# Fitting a minibinder to a Mesorhizobium response regulator

How do you cover a greasy patch when charged side chains sit in and around it? That is the problem posed by this target, a response regulator from Mesorhizobium, or possibly one domain of it. One of its helices displays tyrosine, leucine and isoleucine beside an aspartate, while nearby loops carry arginine, lysine and histidine. A binder must bury the hydrocarbon without stranding the polar groups.

Target sequence: MTKVSSAGRFDRAFKPQLAFSRDDISAGQATRTAGRSILIVEDDYLIALDTEAGLTAAGFSLAGTAVSADQAVSIALSTRPALVLMDIRLLGKRDGIDAALELYRNHGIRSIFTTAHGDHEMKLRAEAARPLGWVQKPYSIMVLVEAIRNGFQELDQQN

Starting 94-residue minibinder: SAKEAAIARLRREVPPGSNDPAVFLAVLAEVAADPSLSFEDKVDVLFGVFQPEPRPDPPDGSTPEDEARRLARKNRTVRVVIRSMLERELAARQ

Backbone model:
Amino acid sequence: MTKVSSAGRFDRAFKPQLAFSRDDISAGQATRTAGRSILIVEDDYLIALDTEAGLTAAGFSLAGTAVSADQAVSIALSTRPALVLMDIRLLGKRDGIDAALELYRNHGIRSIFTTAHGDHEMKLRAEAARPLGWVQKPYSIMVLVEAIRNGFQELDQQN
Amino acid sequence: SAKEAAIARLRREVPPGSNDPAVFLAVLAEVAADPSLSFEDKVDVLFGVFQPEPRPDPPDGSTPEDEARRLARKNRTVRVVIRSMLERELAARQ
């Protein structure tokens, strides 16, 4: 453990009572999006945690959370999500556009991109992945939910 | 101030570089329950404990200004996330 504090109360196998449980979130929604899961790709754990909680509360099924392009492809292949929420900028050799291109071209899995930038070059490259939409950070969960619903509508039209 | 004291205490207790959601949620619950802190002070405490770190080795070709802009944008996003999570925690405590 690090030398952050002599108290050190968080430096062991800490298992707190969660004040905000997944059961409580699920009980607030009577319906779920059956048969269509969402993969979250986000390397910031706080953003991922908030997104997981918000989408679960809105009744969506989650395929998981990936923190890198390689992990995103690996999880998507094993879980076959209906769509991927893809952070355009990921740490590592491959970015979110690389992952989305591979998933679309090789496996027919499409993405909604989340971005903190209005980067023209990245958006132009990303078009080859036929994105379902774009959501700029910071976003509310409501904005994200609407983007996901629009993405599902586009997928339904594609058959 | 109560805010600054809470930040200092929690920084000693939370391991540096922790990316454990359970640690965040435990601190969130503790800060949410603290009646000495206003809502905005609770946000400031949580951000002060969990704010993103600057990258130690920024990508080749990036300037100090590029890194500062990246960090500022990430800080804004994380602060919004912290506010969202605090609001949900406080609502659950009614």

Every structure and binding effect described here is computed, not measured. At the start, binder helices 2 and 4 meet the target helix bearing Y45, L46, I47, L49 and D50, while binder helices 1 and 2 contact target R9 and F10. Each step applies several mutations to the working design, the highest-ranked variant so far. Mutations always refer to the binder, and target residues are marked as such.

## Helices 1 and 2 and the hydrophobic patch

Step 1 combines R12Y, E13Y, V14M and F24Y. Beforehand, R12 grazes target S5, E13 forms a salt bridge with target R9, E13 and V14 lie against target F10, and F24 meets target L46. The result is a predicted loss. Y24 spreads across target Y45, L46 and L49, but the binder shifts and positions 12 to 14 lose hold, which may outweigh the wider aromatic contact.

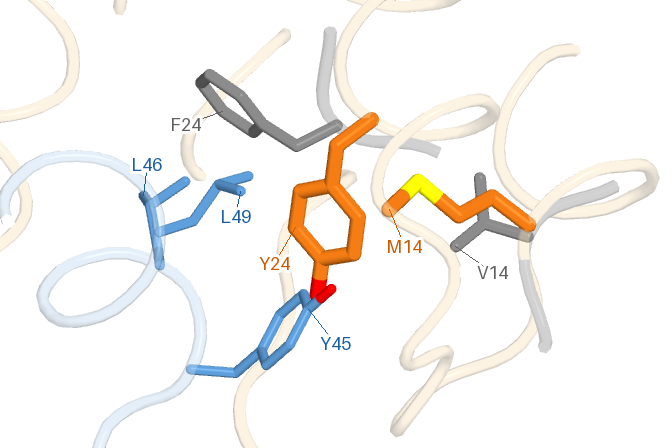
F24Y and V14M near target Y45, L46 and L49, with the old binder overlaid on the new pose; old side chains are gray, new ones orange and target residues blue. Here and below, any dashes link polar atoms that lie close in one sampled model; the text counts only contacts that most of the models share.

Step 2 tries R12N, P21W, F24I and E30D. Alongside the R12 and F24 contacts just described, P21 rests on target Y45 and L49, and E30 pairs with target R9. This variant is inferior by the score. I24 reaches target Y45, L46 and L49, but W21 keeps only target L49, and D30 has no lasting partner. Aspartate may be too short for the bridge, though the four mutations cannot be separated.

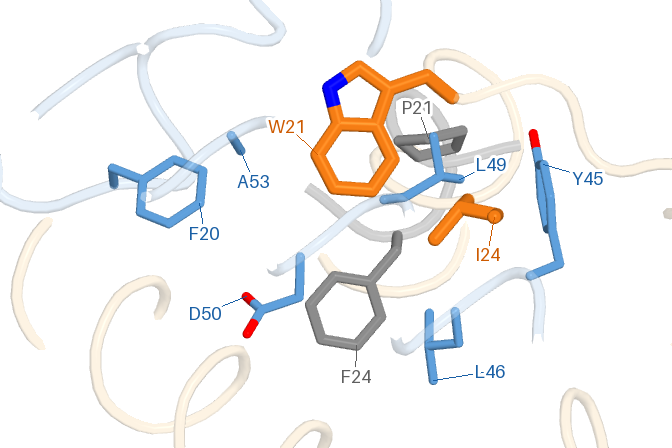
P21W and F24I beside target Y45, L46, L49 and D50.

Step 3 brings E13R, N19K, D20N and G48E. E13 starts out bridged to target R9, N19 leans on target Y45, D20 skims the same ring, and G48 has no target partner. The prediction is essentially unchanged, so the starting design stays. K19 and N20 keep their predecessors' contacts, while R13 lets go of target R9 and F10. The E13 bridge seems dispensable, unless another mutation compensates.

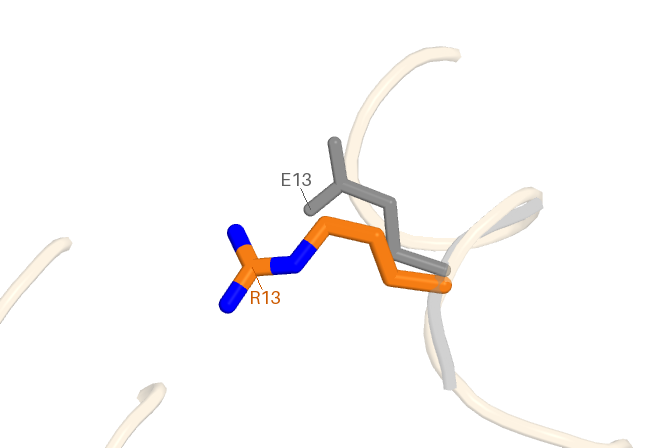
E13R, with the old binder overlaid on the new pose.

Step 4 makes R11L, N19L, A22I and S84K. R11 has no regular contact, N19 meets target Y45, A22 sits against target P16, and S84 hydrogen-bonds to target D50. By the model, the variant is far less likely to bind. L19 retains target Y45 and K84 forms a salt bridge with target D50, yet I22 only grazes target P16, and M85 leaves target D50. Larger side chains at two small positions may push the binder out of register.

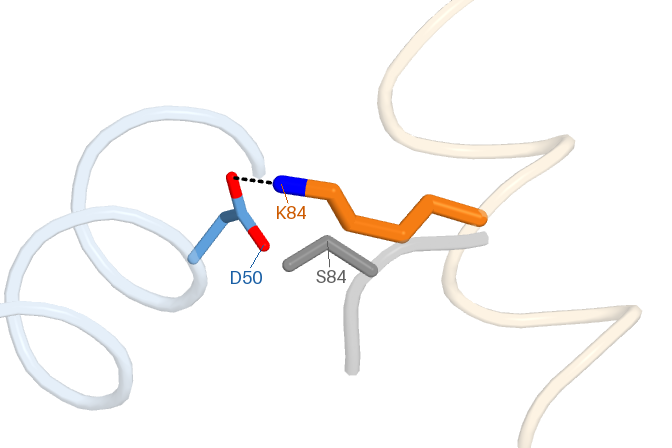
S84K beside target D50.

## Helix 4 and the loop before helix 2

Step 5 pairs N19K with R70H. N19 lies against target Y45, while R70, on helix 4, has no stable contact. The outcome is a large predicted gain, and both mutations enter the working design. K19 keeps target Y45, H70 settles against target R89, and in the shifted pose D60 bridges to target K93. Removing a positive charge near target R89 plausibly helps. N19K also appears in the neutral step 3, which points toward R70H without isolating it.

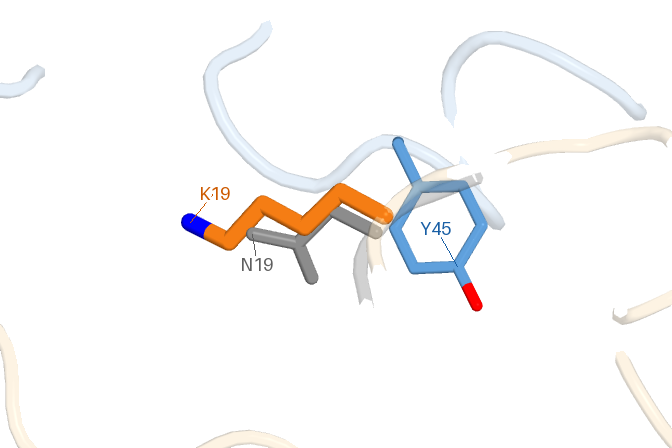
N19K beside target Y45.

Step 6 tests D20P and E89D. D20 lightly touches target Y45 from the loop, and binder E89 has no target partner. The variant is far inferior by the score. Neither position changes its contacts, although the binder moves and E13 gains a backbone hydrogen bond with target F10. The contacts do not explain the loss; a proline directly before P21 might strain the loop.

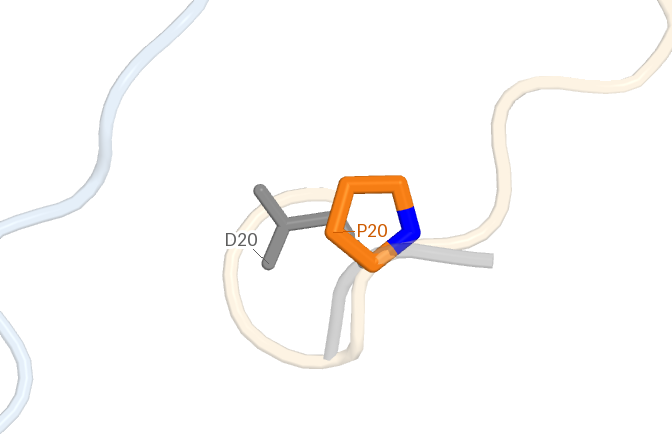
D20P, with the old binder superposed on the new pose.

Step 7 introduces D20W, R73D, V81A and M85L. D20 skims target Y45, and R73 lies on target A116 and H117, near the like charge of target R89. V81 touches target I47 and D50, and M85 also meets that aspartate. The model finds this variant more likely to bind, and all four mutations carry forward. D73 adds a hydrogen bond to target H117, L85 adds target L49, and W20 and A81 keep the old contacts. S84 regains a hydrogen bond to target D50, although D60 and R88 lose their salt bridges. Less repulsion and a closer helix fit are both plausible reasons.

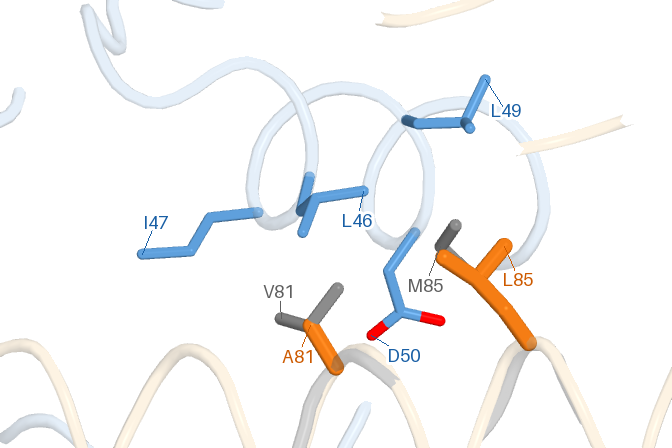
V81A and M85L against target L46, I47, L49 and D50, with the old binder overlaid on the new pose.

Step 8 applies R12Q, D73N, I82V and R88P. R12 is now free of the target, D73 bonds to target H117, I82 meets target L46, and R88 rests on target A53. A predicted loss follows. N73 keeps only target A116, V82 scarcely reaches target L46, and P88 makes no lasting contact. Helix 4 appears to loosen at several points, and proline may also distort it.

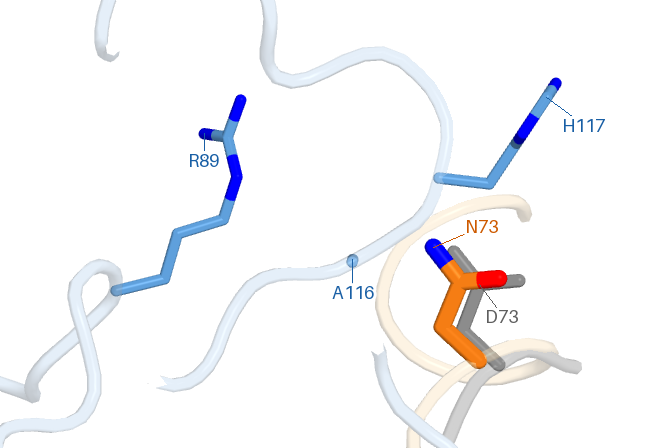
D73N near target R89, A116 and H117.

Step 9 combines E13I, F24H, H70N and A92S. E13 brushes target F10, F24 covers target L46 and L49, H70 lies on target R89, and A92 has no partner. This set is inferior by the score. H24 trades target L49 for target Y45, while N70 keeps target R89 and adds target A116. Elsewhere, T77 slips off target K137 and P138. A polar histidine probably suits the leucine patch less well than phenylalanine does.

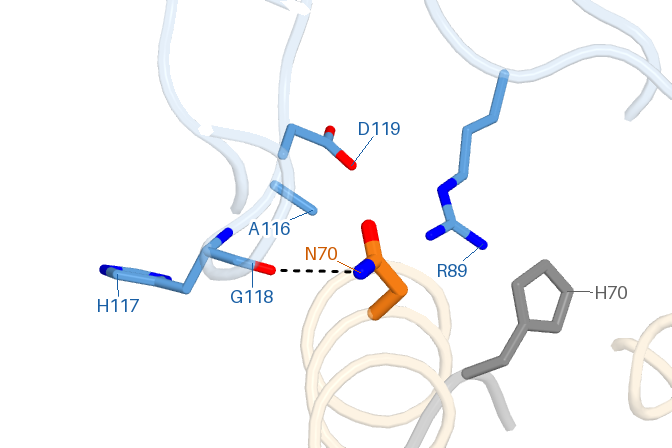
H70N among target R89, A116 and H117.

## The target loop around P138

Step 10 makes S18F and T77W. S18 hydrogen-bonds to the backbone of target F10, and T77 nestles among target I47, K137 and P138. The variant is less likely to bind, by the model. F18 replaces the hydrogen bond with packing against target F10. W77 keeps the threonine's partners, but V80 loses target P138, suggesting that the large ring crowds its neighbor.

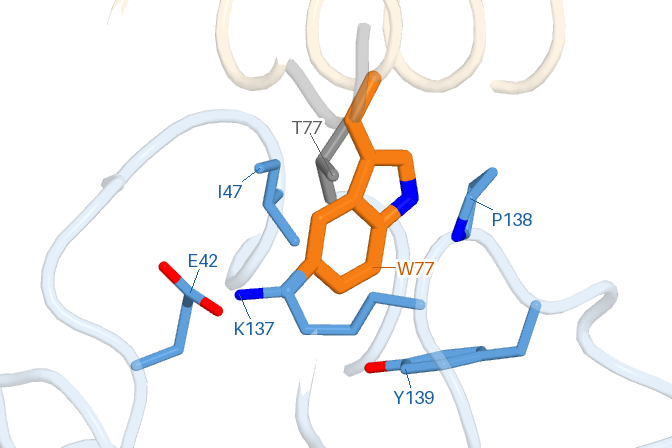
T77W among target I47, K137, P138 and Y139.

Step 11 tries E13T and T77E, altering the light touch on target F10 and the same site between target I47, K137 and P138. The score holds about level, and the working design stays. T13 has no stable contact, while E77 preserves the packing and adds a salt bridge to target K137. The cost of partly burying a charge may cancel that benefit.

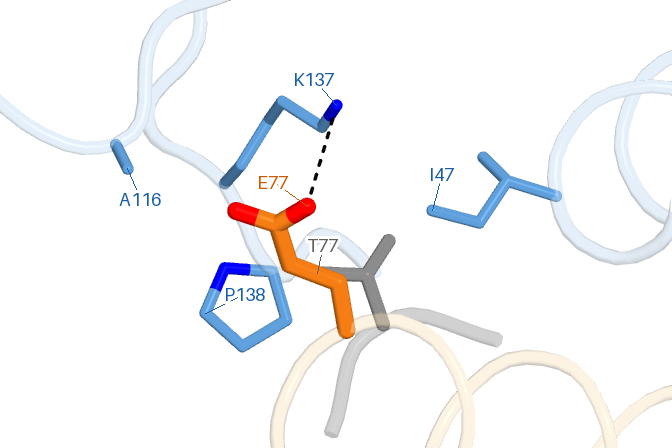
T77E beside target I47, K137 and P138.

Step 12 pairs V80W with R88T. V80 touches target P138, and R88 touches target A53. There is no clear predicted change, and neither mutation is kept. W80 stretches over target P138, Y139 and S140 and hydrogen-bonds to the backbone of target Y139, while T88 loses contact. The two effects may offset each other, or both may be small.

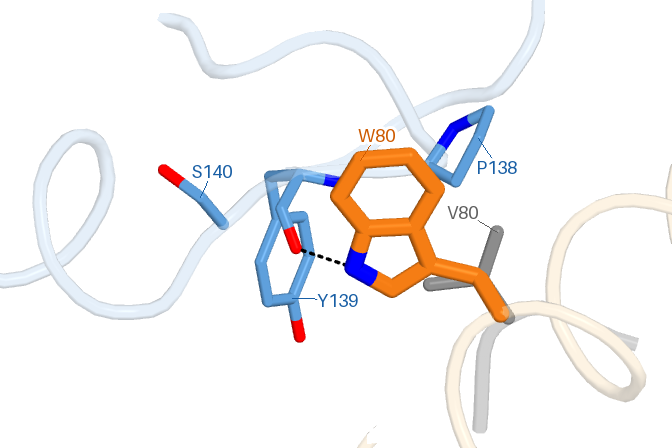
V80W alongside target P138, Y139 and S140.

## Around target D50 and A53

Step 13 tests F50G and R88Q. Binder F50 grazes target Y45 and L46 from a loop, and R88 lies on target A53. The result is inferior by the score. G50 retains only a faint touch on target Y45, and Q88 just reaches target D50 and A53. As the pose moves, V80 leaves target P138 and A81 leaves target I47. Glycine may remove support that the phenyl ring gives the binder's own fold.

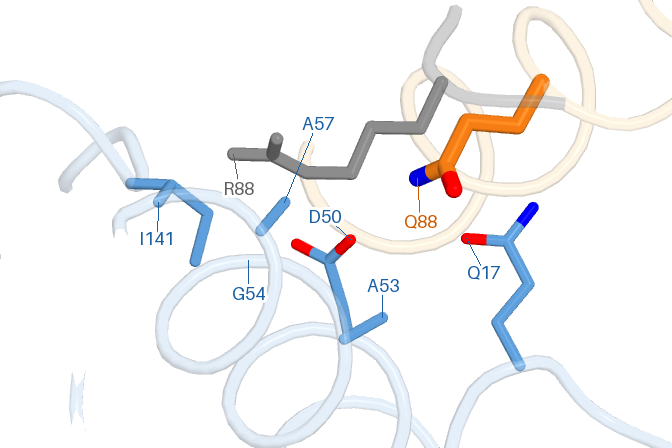
R88Q near target D50, A53, G54 and A57.

Step 14 brings A22V, E30D, L85K and R88K. A22 skims target P16, E30 currently has no firm partner, L85 covers target L49 and D50, and R88 meets target A53. The predicted loss is large. The model cannot place this binder reliably, so no new contacts can be read. One suspect is the charge that K85 would bring against target L49.

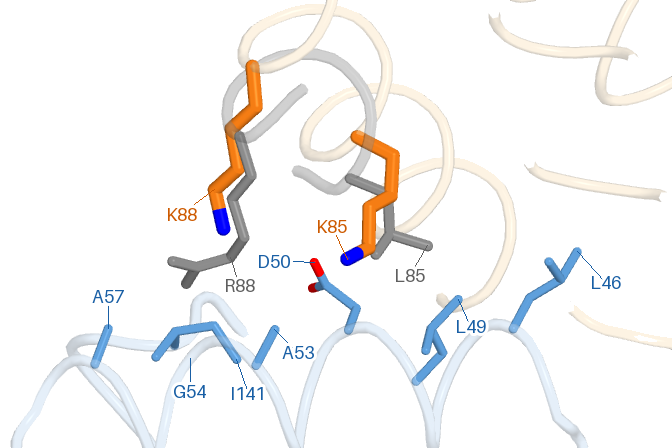
L85K and R88K with target L49, D50 and A53.

Step 15 applies R76Y, T77Q, A81V and L85M, the latter two restoring starting residues. R76 brushes target P138, T77 sits among target I47, K137 and P138, and A81 and L85 together cover target I47, L49 and D50. The model rates binding far less likely. Y76 makes only light contact, Q77 swaps target P138 for packing and a backbone hydrogen bond at target Y139, and V81 and M85 keep the same partners. However, K74, S84 and R88 lose contacts with target D44, D50 and A53, respectively. Added bulk may keep helix 4 from seating evenly.

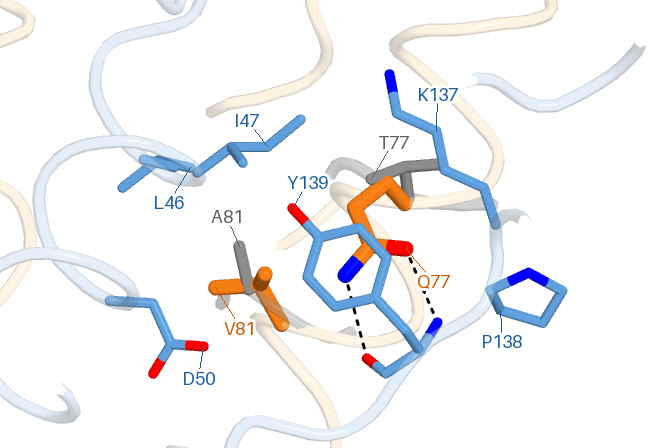
T77Q and A81V facing target I47, D50, K137, P138 and Y139.

## The binder's loops and the interface rim

Step 16 combines P15A, S18D, W20D and A33G. P15 grazes target F10 and D11, S18 bonds to the backbone of target F10, W20 skims target Y45, and A33 has no partner. The variant is comparable by the score and is not adopted. A15 now rests on target V4, D18 gives up the hydrogen bond, and D20 still skims target Y45. This rim seems tolerant of small or polar replacements.

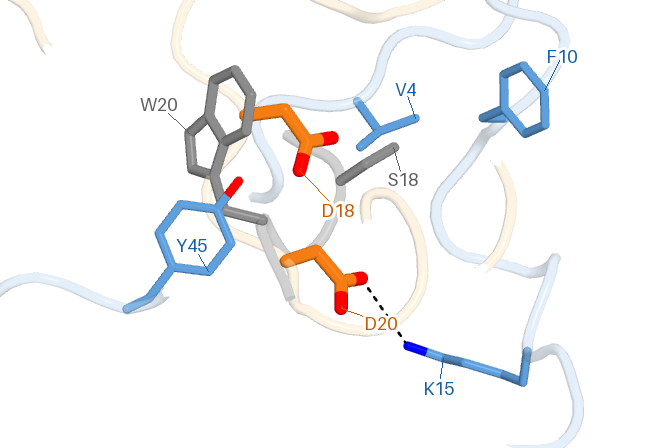
W20D and S18D near target V4, F10, K15 and Y45.

Step 17 makes P15A, W20D, Q51P and K74M. P15 and W20 begin with the same light contacts, Q51 has none, and K74 bridges to target D43 while lying against target D44. The variant is superior by the score and becomes the working design. A15, D20 and M74 only brush the target, and P51 stays clear, but P59 now meets target R89 and E67 forms a salt bridge with it. The benefit looks indirect. Comparison with step 16 suggests Q51P or K74M, perhaps through repositioning of the loop before helix 4.

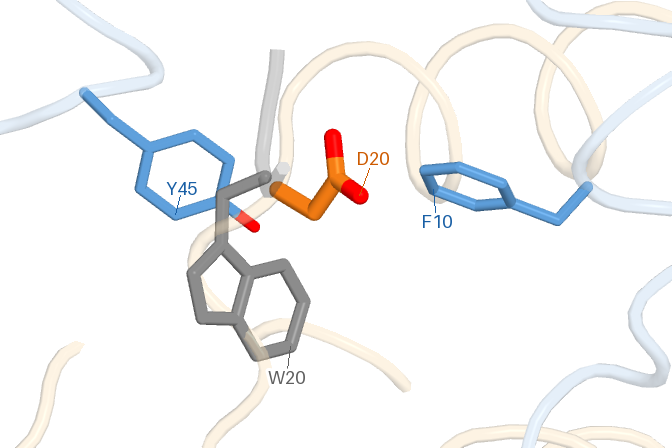
W20D near target F10 and Y45.

## What this target wants

The step 17 variant is the overall best, far superior to the start by the score and with a confidently predicted interface. It carries P15A, N19K, Q51P, R70H, R73D, K74M, V81A and M85L, with position 20 back at aspartate.

Final sequence: SAKEAAIARLRREVAPGSKDPAVFLAVLAEVAADPSLSFEDKVDVLFGVFPPEPRPDPPDGSTPEDEARHLADMNRTVRVAIRSLLERELAARQ

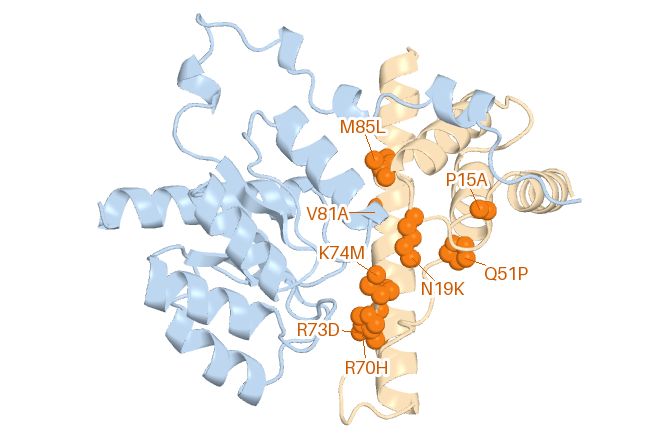
The whole final complex, with the target pale blue, the binder pale orange and side chains that differ from the start as orange spheres.

The predictions favor a hydrophobic center, with binder P21, F24, L25, V78, A81, I82 and L85 covering target Y45, L46, I47 and L49. Along helix 4 they favor compact side chains: threonine at 77, alanine at 81 together with leucine at 85, and serine at 84 to hydrogen-bond with target D50.

Around that center, they favor complementing the target's basic residues. Histidine at 70 and aspartate at 73 replace arginines near target R89 and H117, while acidic binder residues pair with target R89 (E67), K93 (D60) and R9 (E13 and E30).

Because mutations arrive in groups, the cautions are tentative. Predicted losses accompany every replacement of F24, lysine at 84 or 85, proline at 20 or 88, glycine at 50, and tryptophan or glutamine at 77. An extra salt bridge or a larger ring does not reliably help: the predictions favor side chains that fit while leaving their neighbors' contacts intact.